The target was the copper chaperone PCu(A)C from Gammaproteobacteria: MKRTITALTLVISLAACSIESAPLVASDVHIMRPIPGASATAGYLSLTNTTGQPITITRVASPQFASVEMHESAIEDGISRMYPLPQVTVLPGQSVDFRRGGKHLMLRNPVNEFESVQLQFHAGVALVLTVDAAVED

The starting binder was a nanobody (VHH) of 117 residues: QVQLQESGGGLVQAGGSLRLSCKASGIIFSKVILTWYRQAPGKERELVALILKDGGSNTVDSVKGRFTISRDNVQNTVYLEMNNLKPEDTAVYYCNAHYGGSTQNYWGQGTQVTVSS

This is the structural model for those sequences.
């Protein structure tokens, strides 16, 4: 009976050596609380592709909203305009920012009251990233 | 005046090991994502390994289990330990750093790794 304790210790030490990252990683996540009466709010984050293959995000969803869209703001002839992005590609080892004045998530039509939001990122039919974040005032 | 300086490349027999180092200056090392890329003759540059700011890491399938990336934020150095080297690992290896989401990438000059059969 005393000979089995040593093997369990070795397994624990292997688990502590390194943590392999997910294929797509989010950082600097900021989700804005909807202004009272507004039907939409914005989300911002950075996405990093840790794999050797491109990752193309084609859809974002959230249980807290009726829809989530990827948009980009641009200035054309001195006028700020927003355009839908049907997809966003993150190259191997690189990052893409969703930040003010550039790309952002448009979260539309809250379906309940919430203190946190879950974002579900899809590459085609595959769910490749789930992010949980508190809503900011 | 960002500088990335690779070292540790060279000639090694198949099955051998090398440890690449990349020392950085002129950046906030704790805030960058660090990667190793490689480029073999006649091929495009490809990702080999990546390590995030928090130490989470990944290696591509062709080197998984053989290569290990690590970072030392005190020495401002990223490492690539390469074990069980194969002739197909022959390439120039490049260190890269970037501040997640930035289009600004910083590159080292590259170090040659040659694996003979």
């Amino acid at each position: 009976m005393k000979r089995t304790i040593t093997a369990l210790t070795l397994v624990i030490s292997l688990a502590a050596c390194s943590i392999e990252s997910a294929p797509l990683v989010a950082s600097d996540v900021h989700i804005m609380r909807p202004i009272p009466g507004a039907s939409a709010t914005a989300g911002y984050l950075s996405l990093t592709n840790t794999t050797g293959q491109p990752i193309t995000i084609t859809r974002v969803a959230s249980p807290q909203f009726a829809s989530v869209e990827m948009h980009e703001s641009a200035i054309e002839d001195g006028i700020s305009r927003m355009y839908p992005l049907p997809q966003v590609t993150v190259l191997p080892g690189q990052s893409v920012d969703f930040r003010r004045g550039g790309k952002h998530l448009m979260l539309r039509n809250p379906v309940n009251e919430f203190e946190s939001v879950q974002l579900q990122f899809h590459a085609g039919v595959a769910l490749v990233l789930t992010v949980d974040a508190a809503v900011e005032d | 005046q960002v500088q990335l300086q690779e070292s540790g490349g060279g000639l090694v027999q198949a099955g051998g090991s090398l440890r690449l180092s990349c020392k950085a200056s002129g950046i906030i090392f704790s805030k960058v994502i660090l990667t190793w890329y490689r480029q073999a003759p006649g091929k495009e540059r490809e990702l080999v390994a990546l390590i995030l700011k928090d130490g989470g890491s990944n290696t591509v399938d062709s080197v998984k289990g053989r290569f290990t990336i690590s970072r030392d934020n005190v020495q401002n150095t990223v490492y690539l330990e390469m074990n069980n080297l194969k002739p197909e690992d022959t390439a120039v290896y490049y260190c890269n750093a970037h501040y997640g989401g930035s289009t600004q990438n910083y590159w080292g000059q590259g170090t040659q790794v040659t694996v003979s059969s």

Residues are numbered sequentially along each chain, without an antibody numbering scheme. All structures and outcomes were computed rather than measured, so each verdict on binding is a prediction drawn from a modelled interface.

The site combined target strands, including Val25, Ser46, Thr48 and Gly93 to Asp97, with loops at Ser18 to Ser21, Thr50 to Gly52 and Pro92. In the starting model, the binder's CDR2 met target Ile19, Ser21, Val25 and Thr50, while CDR3 hydrogen-bonded to Gln94 and Ser95. The binder's framework also took part: Tyr37 hydrogen-bonded to target Pro92 and Gln94, Leu47 lay against target Gly52 and Pro92, and Lys64 formed a salt bridge with target Glu20.

Each trial made replacements in the working design, meaning the best binder up to that point, and was compared with it.

## Trial 1: I33Q and L50S

Binder Ile33, in CDR1, rested against target Thr48, and Leu50, in CDR2, against target Thr50 and Gly93. Together, I33Q and L50S were predicted to be strongly deleterious. The variant could not be placed reliably on the target. Exchanging two hydrophobic side chains for polar ones probably removed useful packing.

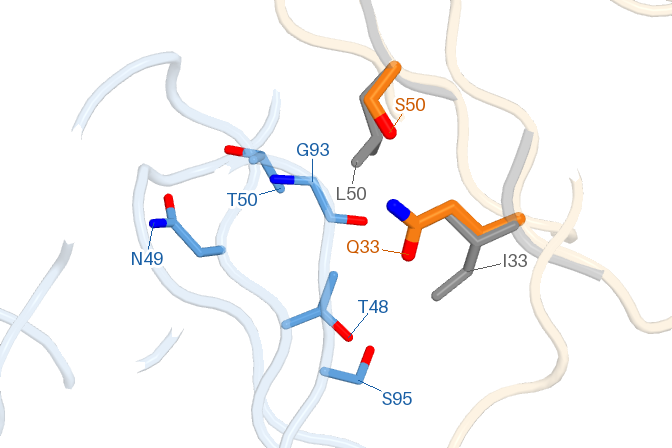
I33Q and L50S are overlaid on the earlier pose near target Thr48, Thr50 and Gly93, with old side chains gray, new ones orange and target residues blue. Dashes in these pictures mark polar contacts in a single prediction; the description keeps to bonds found in a majority of the models.

## Trial 2: L50P and G101R

L50P replaced the same leucine, while G101R changed a CDR3 glycine that grazed target Ser46 and Ser95 to Asp97. The variant scored far below the working design and had no dependable pose. Proline may have distorted the start of CDR2, though the arginine could also have been responsible.

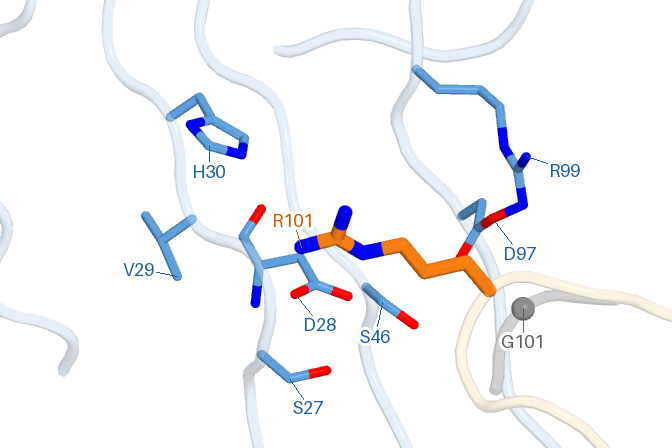
G101R is overlaid on the earlier pose near target Asp28, Ser46 and Asp97.

## Trial 3: G56V and N58D

In CDR2, Gly56 lightly touched target Ile19 and Ser21, while binder Asn58 packed against target Thr50 and hydrogen-bonded to its backbone and side chain. G56V with N58D was predicted to be highly deleterious, and no clear binding mode emerged. Aspartate keeps the shape of asparagine but adds charge and lacks the amide donor, which may have broken the pairing with Thr50.

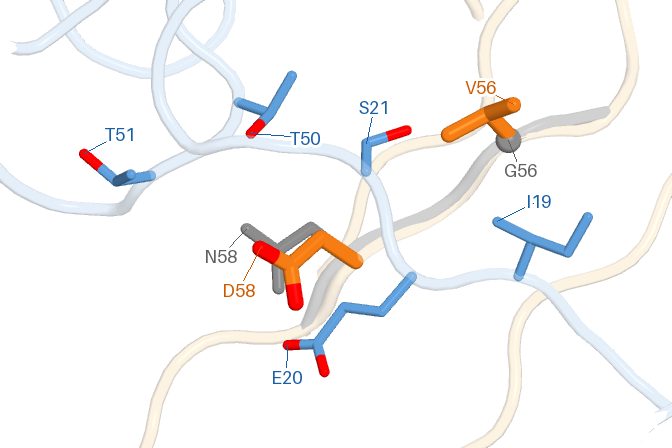
G56V and N58D are overlaid on the earlier pose near target Ile19, Ser21 and Thr50.

## Trial 4: N58Q and G101Y

N58Q lengthened the side chain bonded to target Thr50, and G101Y put a ring where glycine had skimmed target Ser46 and Asp97. This pair scored far below the working design, leaving its contacts uncertain. The longer amide may have overshot its partners, or the tyrosine may have lacked room.

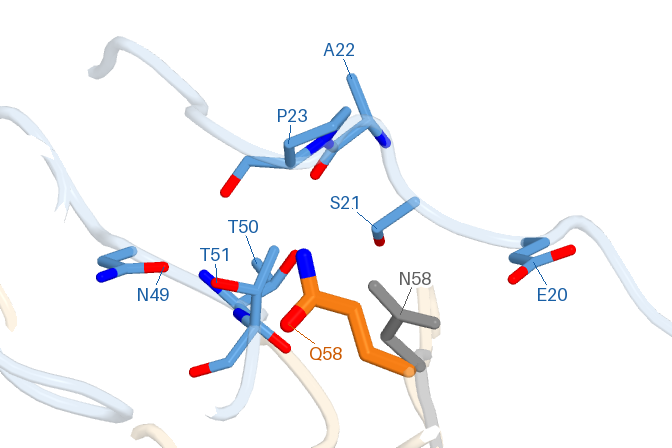
N58Q is overlaid on the earlier pose near target Ser21, Thr50 and Thr51.

## Trial 5: S57G and N58G

The backbone of binder Ser57 hydrogen-bonded to target Ile19 and Ser21, and its neighbour Asn58 held target Thr50. The replacements S57G and N58G were predicted to be deleterious. Gly57 only brushed target Ser21 and Gly58 had no lasting contact, although binder Leu47 gained packing against target Gly93. Lost hydrogen bonds and a more flexible CDR2 were plausible causes.

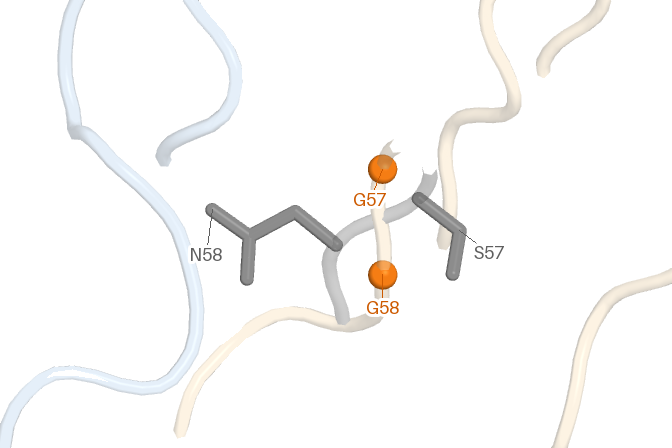
S57G and N58G are shown with the old binder laid onto the new pose, with no target residue close enough to draw.

## Trial 6: L52Y and S57V

L52Y enlarged the CDR2 leucine lying against target Val25, and S57V added branching beside the backbone bonds to target Ile19 and Ser21. The result scored far below the working design. No trustworthy pose was found, so crowding near Val25 was only one possible explanation.

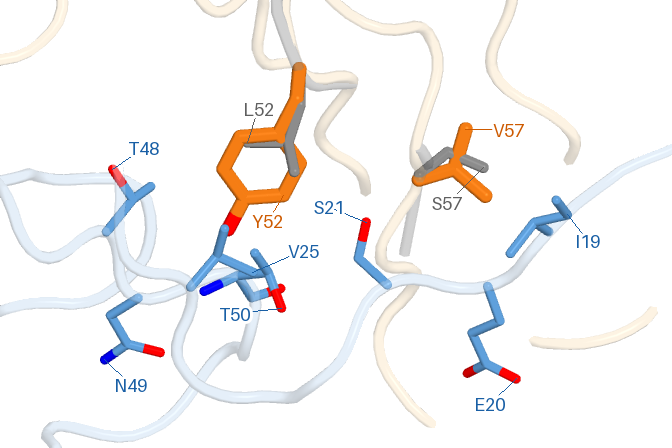
L52Y and S57V are overlaid on the earlier pose near target Ile19, Ser21 and Val25.

## Trial 7: G100R and G101I

G100R and G101I replaced adjacent CDR3 glycines, both in faint contact with target Ser46, Ser95 and Asp97. The variant scored below the working design. Arg100 packed against target Asp28 in a salt bridge, hydrogen-bonded to target Ser27 and used its backbone to bond to Ser46. Binder Ile101 merely grazed target Asp28, Asp97 and Arg99. These added contacts did not explain the decline, which may have reflected strain in the loop.

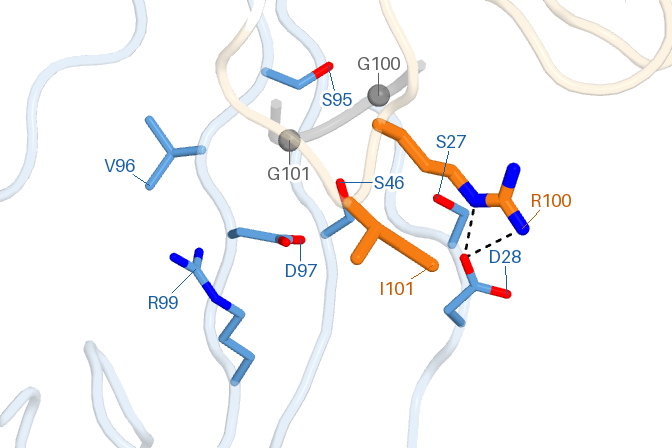
G100R and G101I are shown with target Ser27, Asp28, Ser46, Asp97 and Arg99.

## Trial 8: G56Y and N58G

G56Y added a ring at the glycine beside target Ile19 and Ser21, while N58G removed the amide bonded to target Thr50. The predicted effect was strongly deleterious. Tyr56 reached target Val25 and hydrogen-bonded to the Ala22 backbone, but Gly58 only skimmed target Ser21. Packing also shifted: binder Ile33 ceded target Thr48 to binder Leu52, and binder Leu50 ceded target Gly93 to binder Leu47, which left target Gly52. The new contacts apparently could not offset this rearrangement and the lost Thr50 bonds.

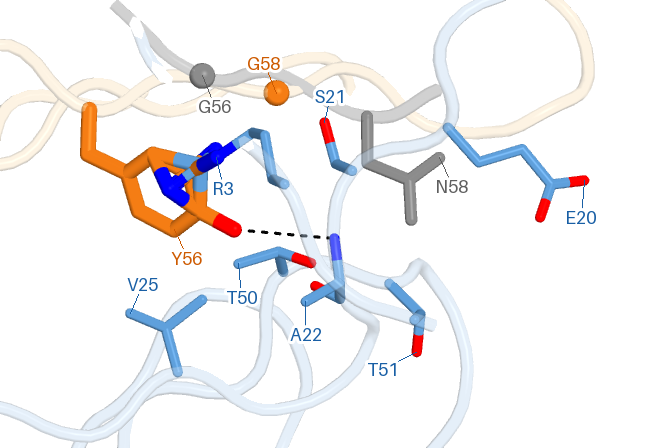
G56Y and N58G are shown with target Ser21, Ala22, Val25 and Thr50.

## Trial 9: L52A and G101F

Binder Leu52 covered target Val25, and Gly101 lay loosely along target Ser95 to Asp97. With L52A and G101F, the design scored far below the working design and could not be positioned with confidence. Lost packing in CDR2, added bulk in CDR3, or both might have been the cause.

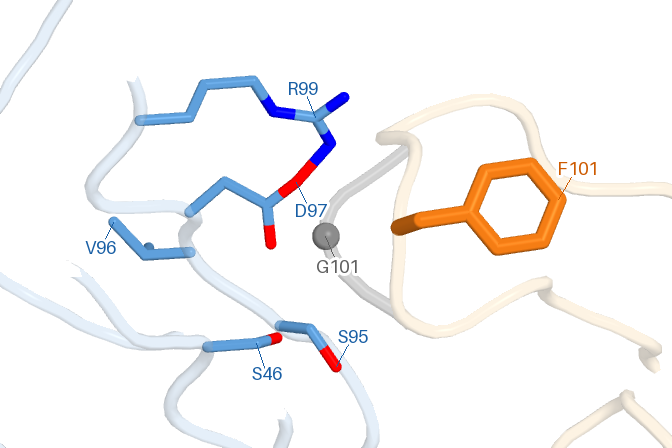
G101F is overlaid on the earlier pose near target Ser46, Ser95 and Asp97.

## Trial 10: N58Q and H98S

N58Q again extended the partner of target Thr50. H98S shortened a CDR3 residue that leaned on target Gln94 and hydrogen-bonded to Ser95. The combination was predicted to be severely deleterious. It gave no reliable complex, perhaps because two separate polar contact points were disturbed at once.

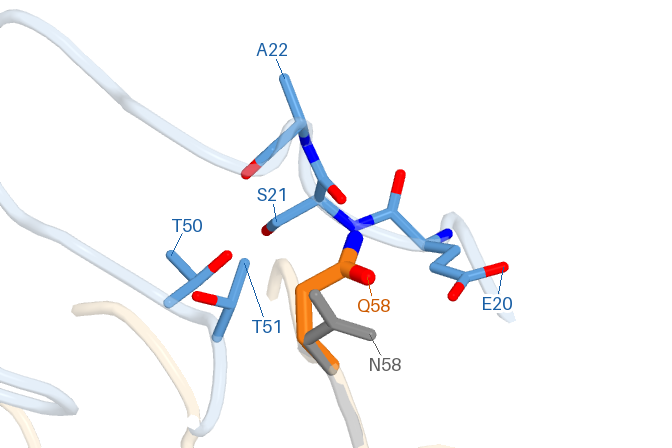
N58Q is overlaid on the earlier pose near target Glu20, Ser21 and Thr50.

## Trial 11: L52F and N58G

L52F made the residue on target Val25 aromatic, and N58G took away the side chain on target Thr50. The pair scored far below the working design, with no convincing pose. Loss of the Thr50 bonds was a likely contributor, but the effect of phenylalanine could not be separated from it.

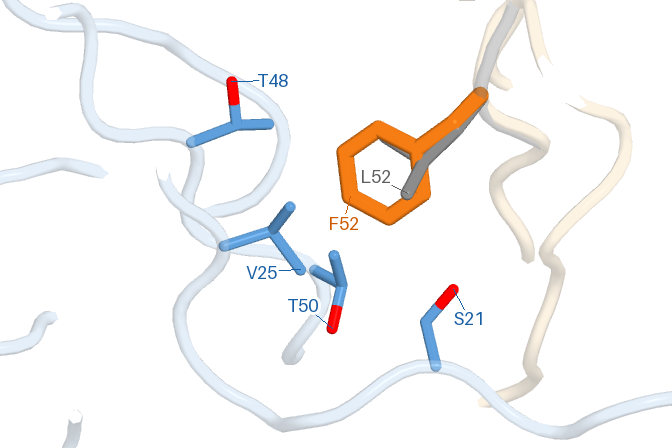
L52F is overlaid on the earlier pose near target Val25, Thr48 and Thr50.

## Trial 12: H98A and G101A

Binder His98 engaged target Gln94 and Ser95, while Gly101 lightly touched the same target strand. H98A with G101A was predicted to be deleterious. Ala98 made no persistent contact, and Ala101 only brushed target Asp97 and Arg99. Binder Lys53 gained a salt bridge to target Asp28, and binder Leu47 traded target Gly52 for Gly93. Binder Tyr37, however, lost its bonds to target Pro92 and Gln94, suggesting that changes in CDR3 could unseat the framework.

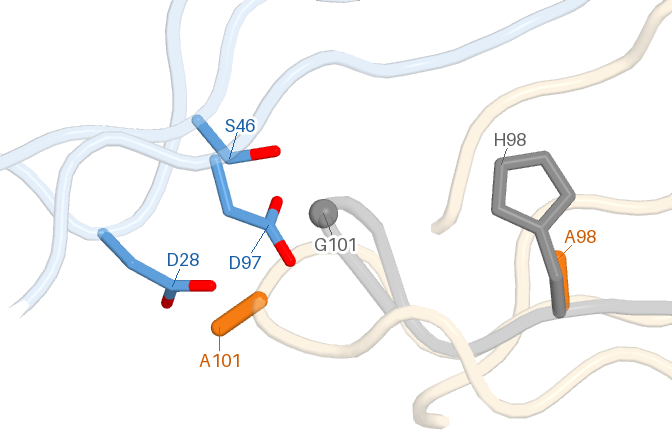
H98A and G101A are shown near target Asp28, Ser46 and Asp97, with the old binder laid onto the new pose.

## Trial 13: K53E and G100P

K53E reversed a CDR2 charge at the edge of contact with target Asp28, and G100P stiffened a position that skimmed target Ser46, Ser95 and Asp97. This variant scored far below the working design. Glu53 had no stable partner, and Pro100 made only glancing contact with target Ser27, Ser46 and Ser95. Such small contact changes explained little, though repulsion from Asp28 or a constrained CDR3 may have mattered.

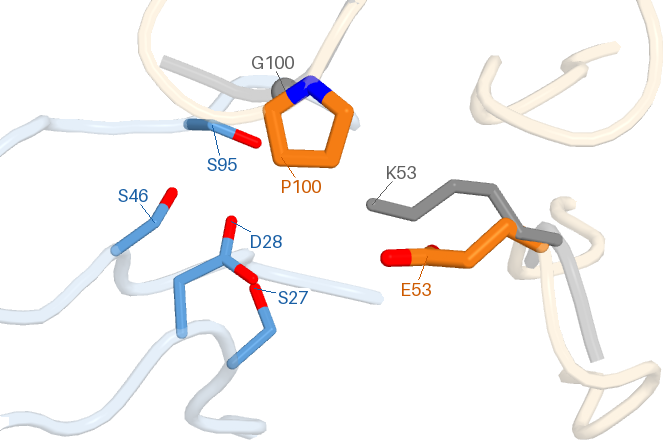
K53E and G100P are shown with target Ser27, Asp28, Ser46 and Ser95.

## Trial 14: S57L and T103S

S57L changed the serine whose backbone paired with target Ile19 and Ser21, and T103S trimmed a CDR3 residue with no regular target contact. The pair was predicted to be beneficial, and the variant became the working design. Leu57 packed against target Ser18 and kept a backbone bond to Ser21, though not to Ile19. Binder Ser103 remained without a steady partner. The added packing was the likelier cause, but neither replacement was tested alone.

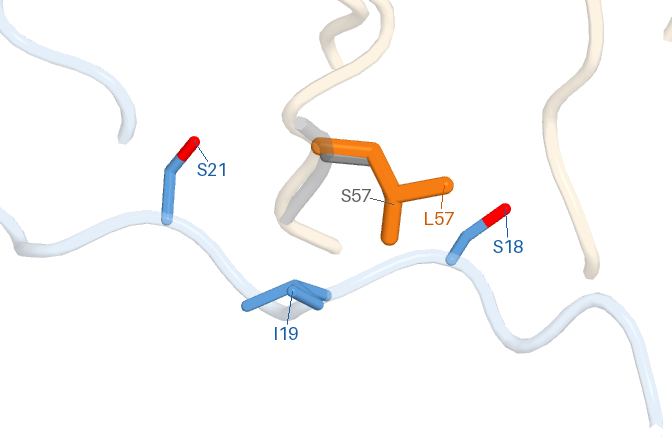
S57L is shown with target Ser18, Ile19 and Ser21.

## Trial 15: I33T and L50D

In the new working design, Ile33 only grazed target Thr48 and Ser95, while binder Leu50 still sat on target Thr50 and Gly93. The variant with I33T and L50D scored far below it and yielded no credible pose. Burying a carboxylate where leucine had packed would probably have been costly.

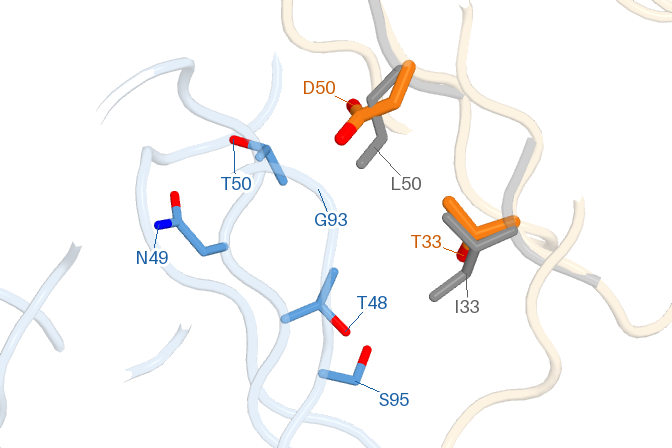
I33T and L50D are overlaid on the earlier pose near target Thr48, Thr50 and Gly93.

## Trial 16: N58L and S102Y

N58L made the partner of target Thr50 nonpolar, and S102Y enlarged a CDR3 serine that just reached target Asp97. These replacements were predicted to be strongly deleterious, and the binder's placement was unresolved. Leucine's side chain cannot hydrogen-bond, which offered one explanation, although the tyrosine may have contributed.

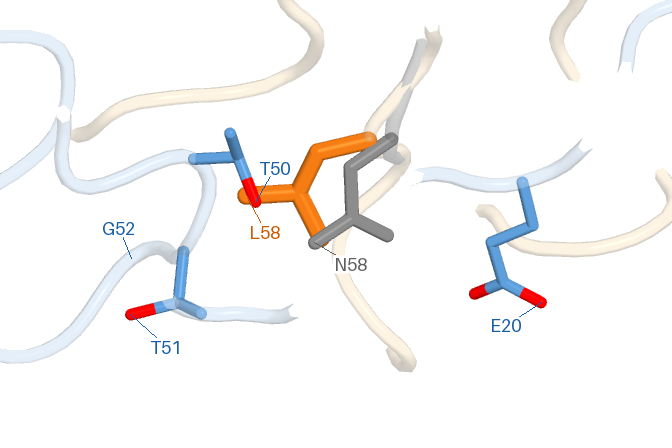
N58L is overlaid on the earlier pose near target Glu20, Thr50 and Thr51.

## Trial 17: I33F and L50Y

I33F and L50Y introduced rings at the light contact with target Thr48 and Ser95 and the closer one with target Thr50 and Gly93. The variant scored far below the working design. It lacked a well-defined pose, possibly because rings fitted this patch less well than aliphatic side chains.

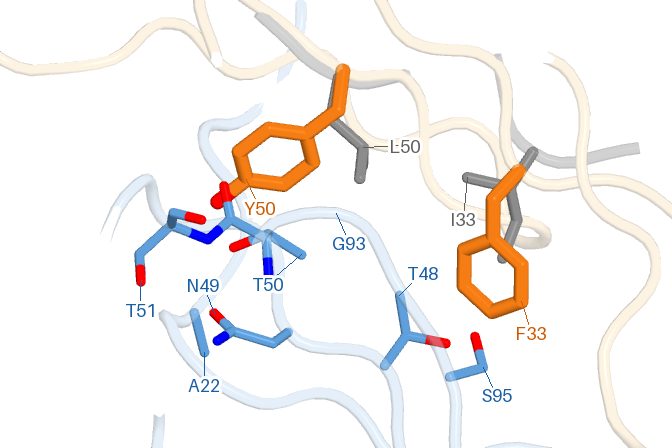
I33F and L50Y are overlaid on the earlier pose near target Thr48, Thr50, Gly93 and Ser95.

## Trial 18: G56D and S102D

Binder Gly56 skimmed target Ile19 and Ser21, and binder Ser102 skimmed target Asp97. With G56D and S102D, the variant scored above the working design, and both replacements were kept. Asp56 packed against target Ile19 and Ser21. Asp102 packed against target Asp97, with hydrogen bonds involving each residue's backbone, and the backbone of binder Gly101 gained a bond to target Ser46. The closer fit apparently outweighed having two negative charges side by side, though the gain could not be assigned to either replacement.

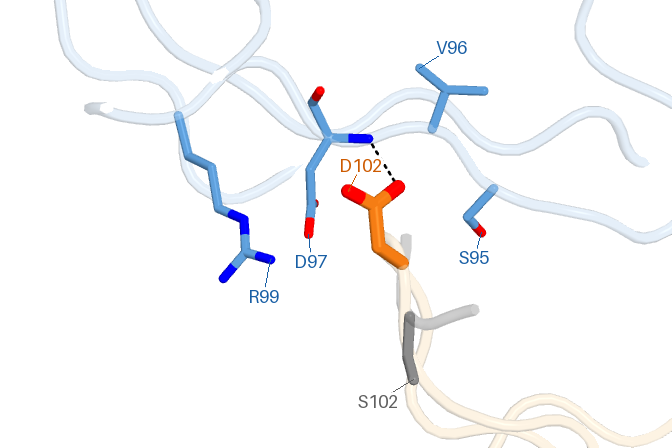
S102D is shown with target Ser95, Val96, Asp97 and Arg99.

## The final design and the target's preferences

The best design carried G56D, S57L, S102D and T103S. It scored above the start, and its interface was predicted with confidence.

Its sequence was: QVQLQESGGGLVQAGGSLRLSCKASGIIFSKVILTWYRQAPGKERELVALILKDGDLNTVDSVKGRFTISRDNVQNTVYLEMNNLKPEDTAVYYCNAHYGGDSQNYWGQGTQVTVSS

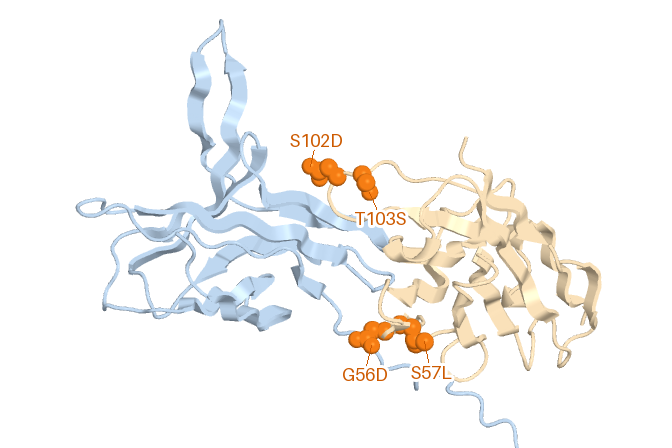
The whole final complex is shown with the target pale blue, the binder pale orange and side chains that differ from the start as orange spheres.

The predictions favored preserving the binder's CDR2 contacts around target Thr50. That meant a short amide at position 58 for hydrogen bonding, leucine at 50 against target Thr50 and Gly93, and leucine at 52 against target Val25 and Thr50. They also favored keeping binder His98, which in the final model lay on target Gln94 and bonded to the Gly93 backbone. Every variant altering these positions, or binder Ile33, scored below the working design, although replacements always came in pairs. Binder Tyr37, Leu47, Lys64 and Asn105 were never varied. They supplied hydrogen bonds to target Pro92 and Gln94, hydrophobic packing and the salt bridge to target Glu20.

The predicted gains came with closer contact on either side of this core. The models favored binder Asp56 and Leu57 along target Ser18 to Ser21, with backbone pairing preserved, and binder Asp102 against target Asp97, preceded by glycines at 100 and 101. They disfavored variants with polar, aromatic or proline replacements at binder position 50, alanine or a ring at 52, any tested substitute for Asn58, or side chains added to those glycines. New contacts alone, even a salt bridge to target Asp28, were not enough to improve predicted binding.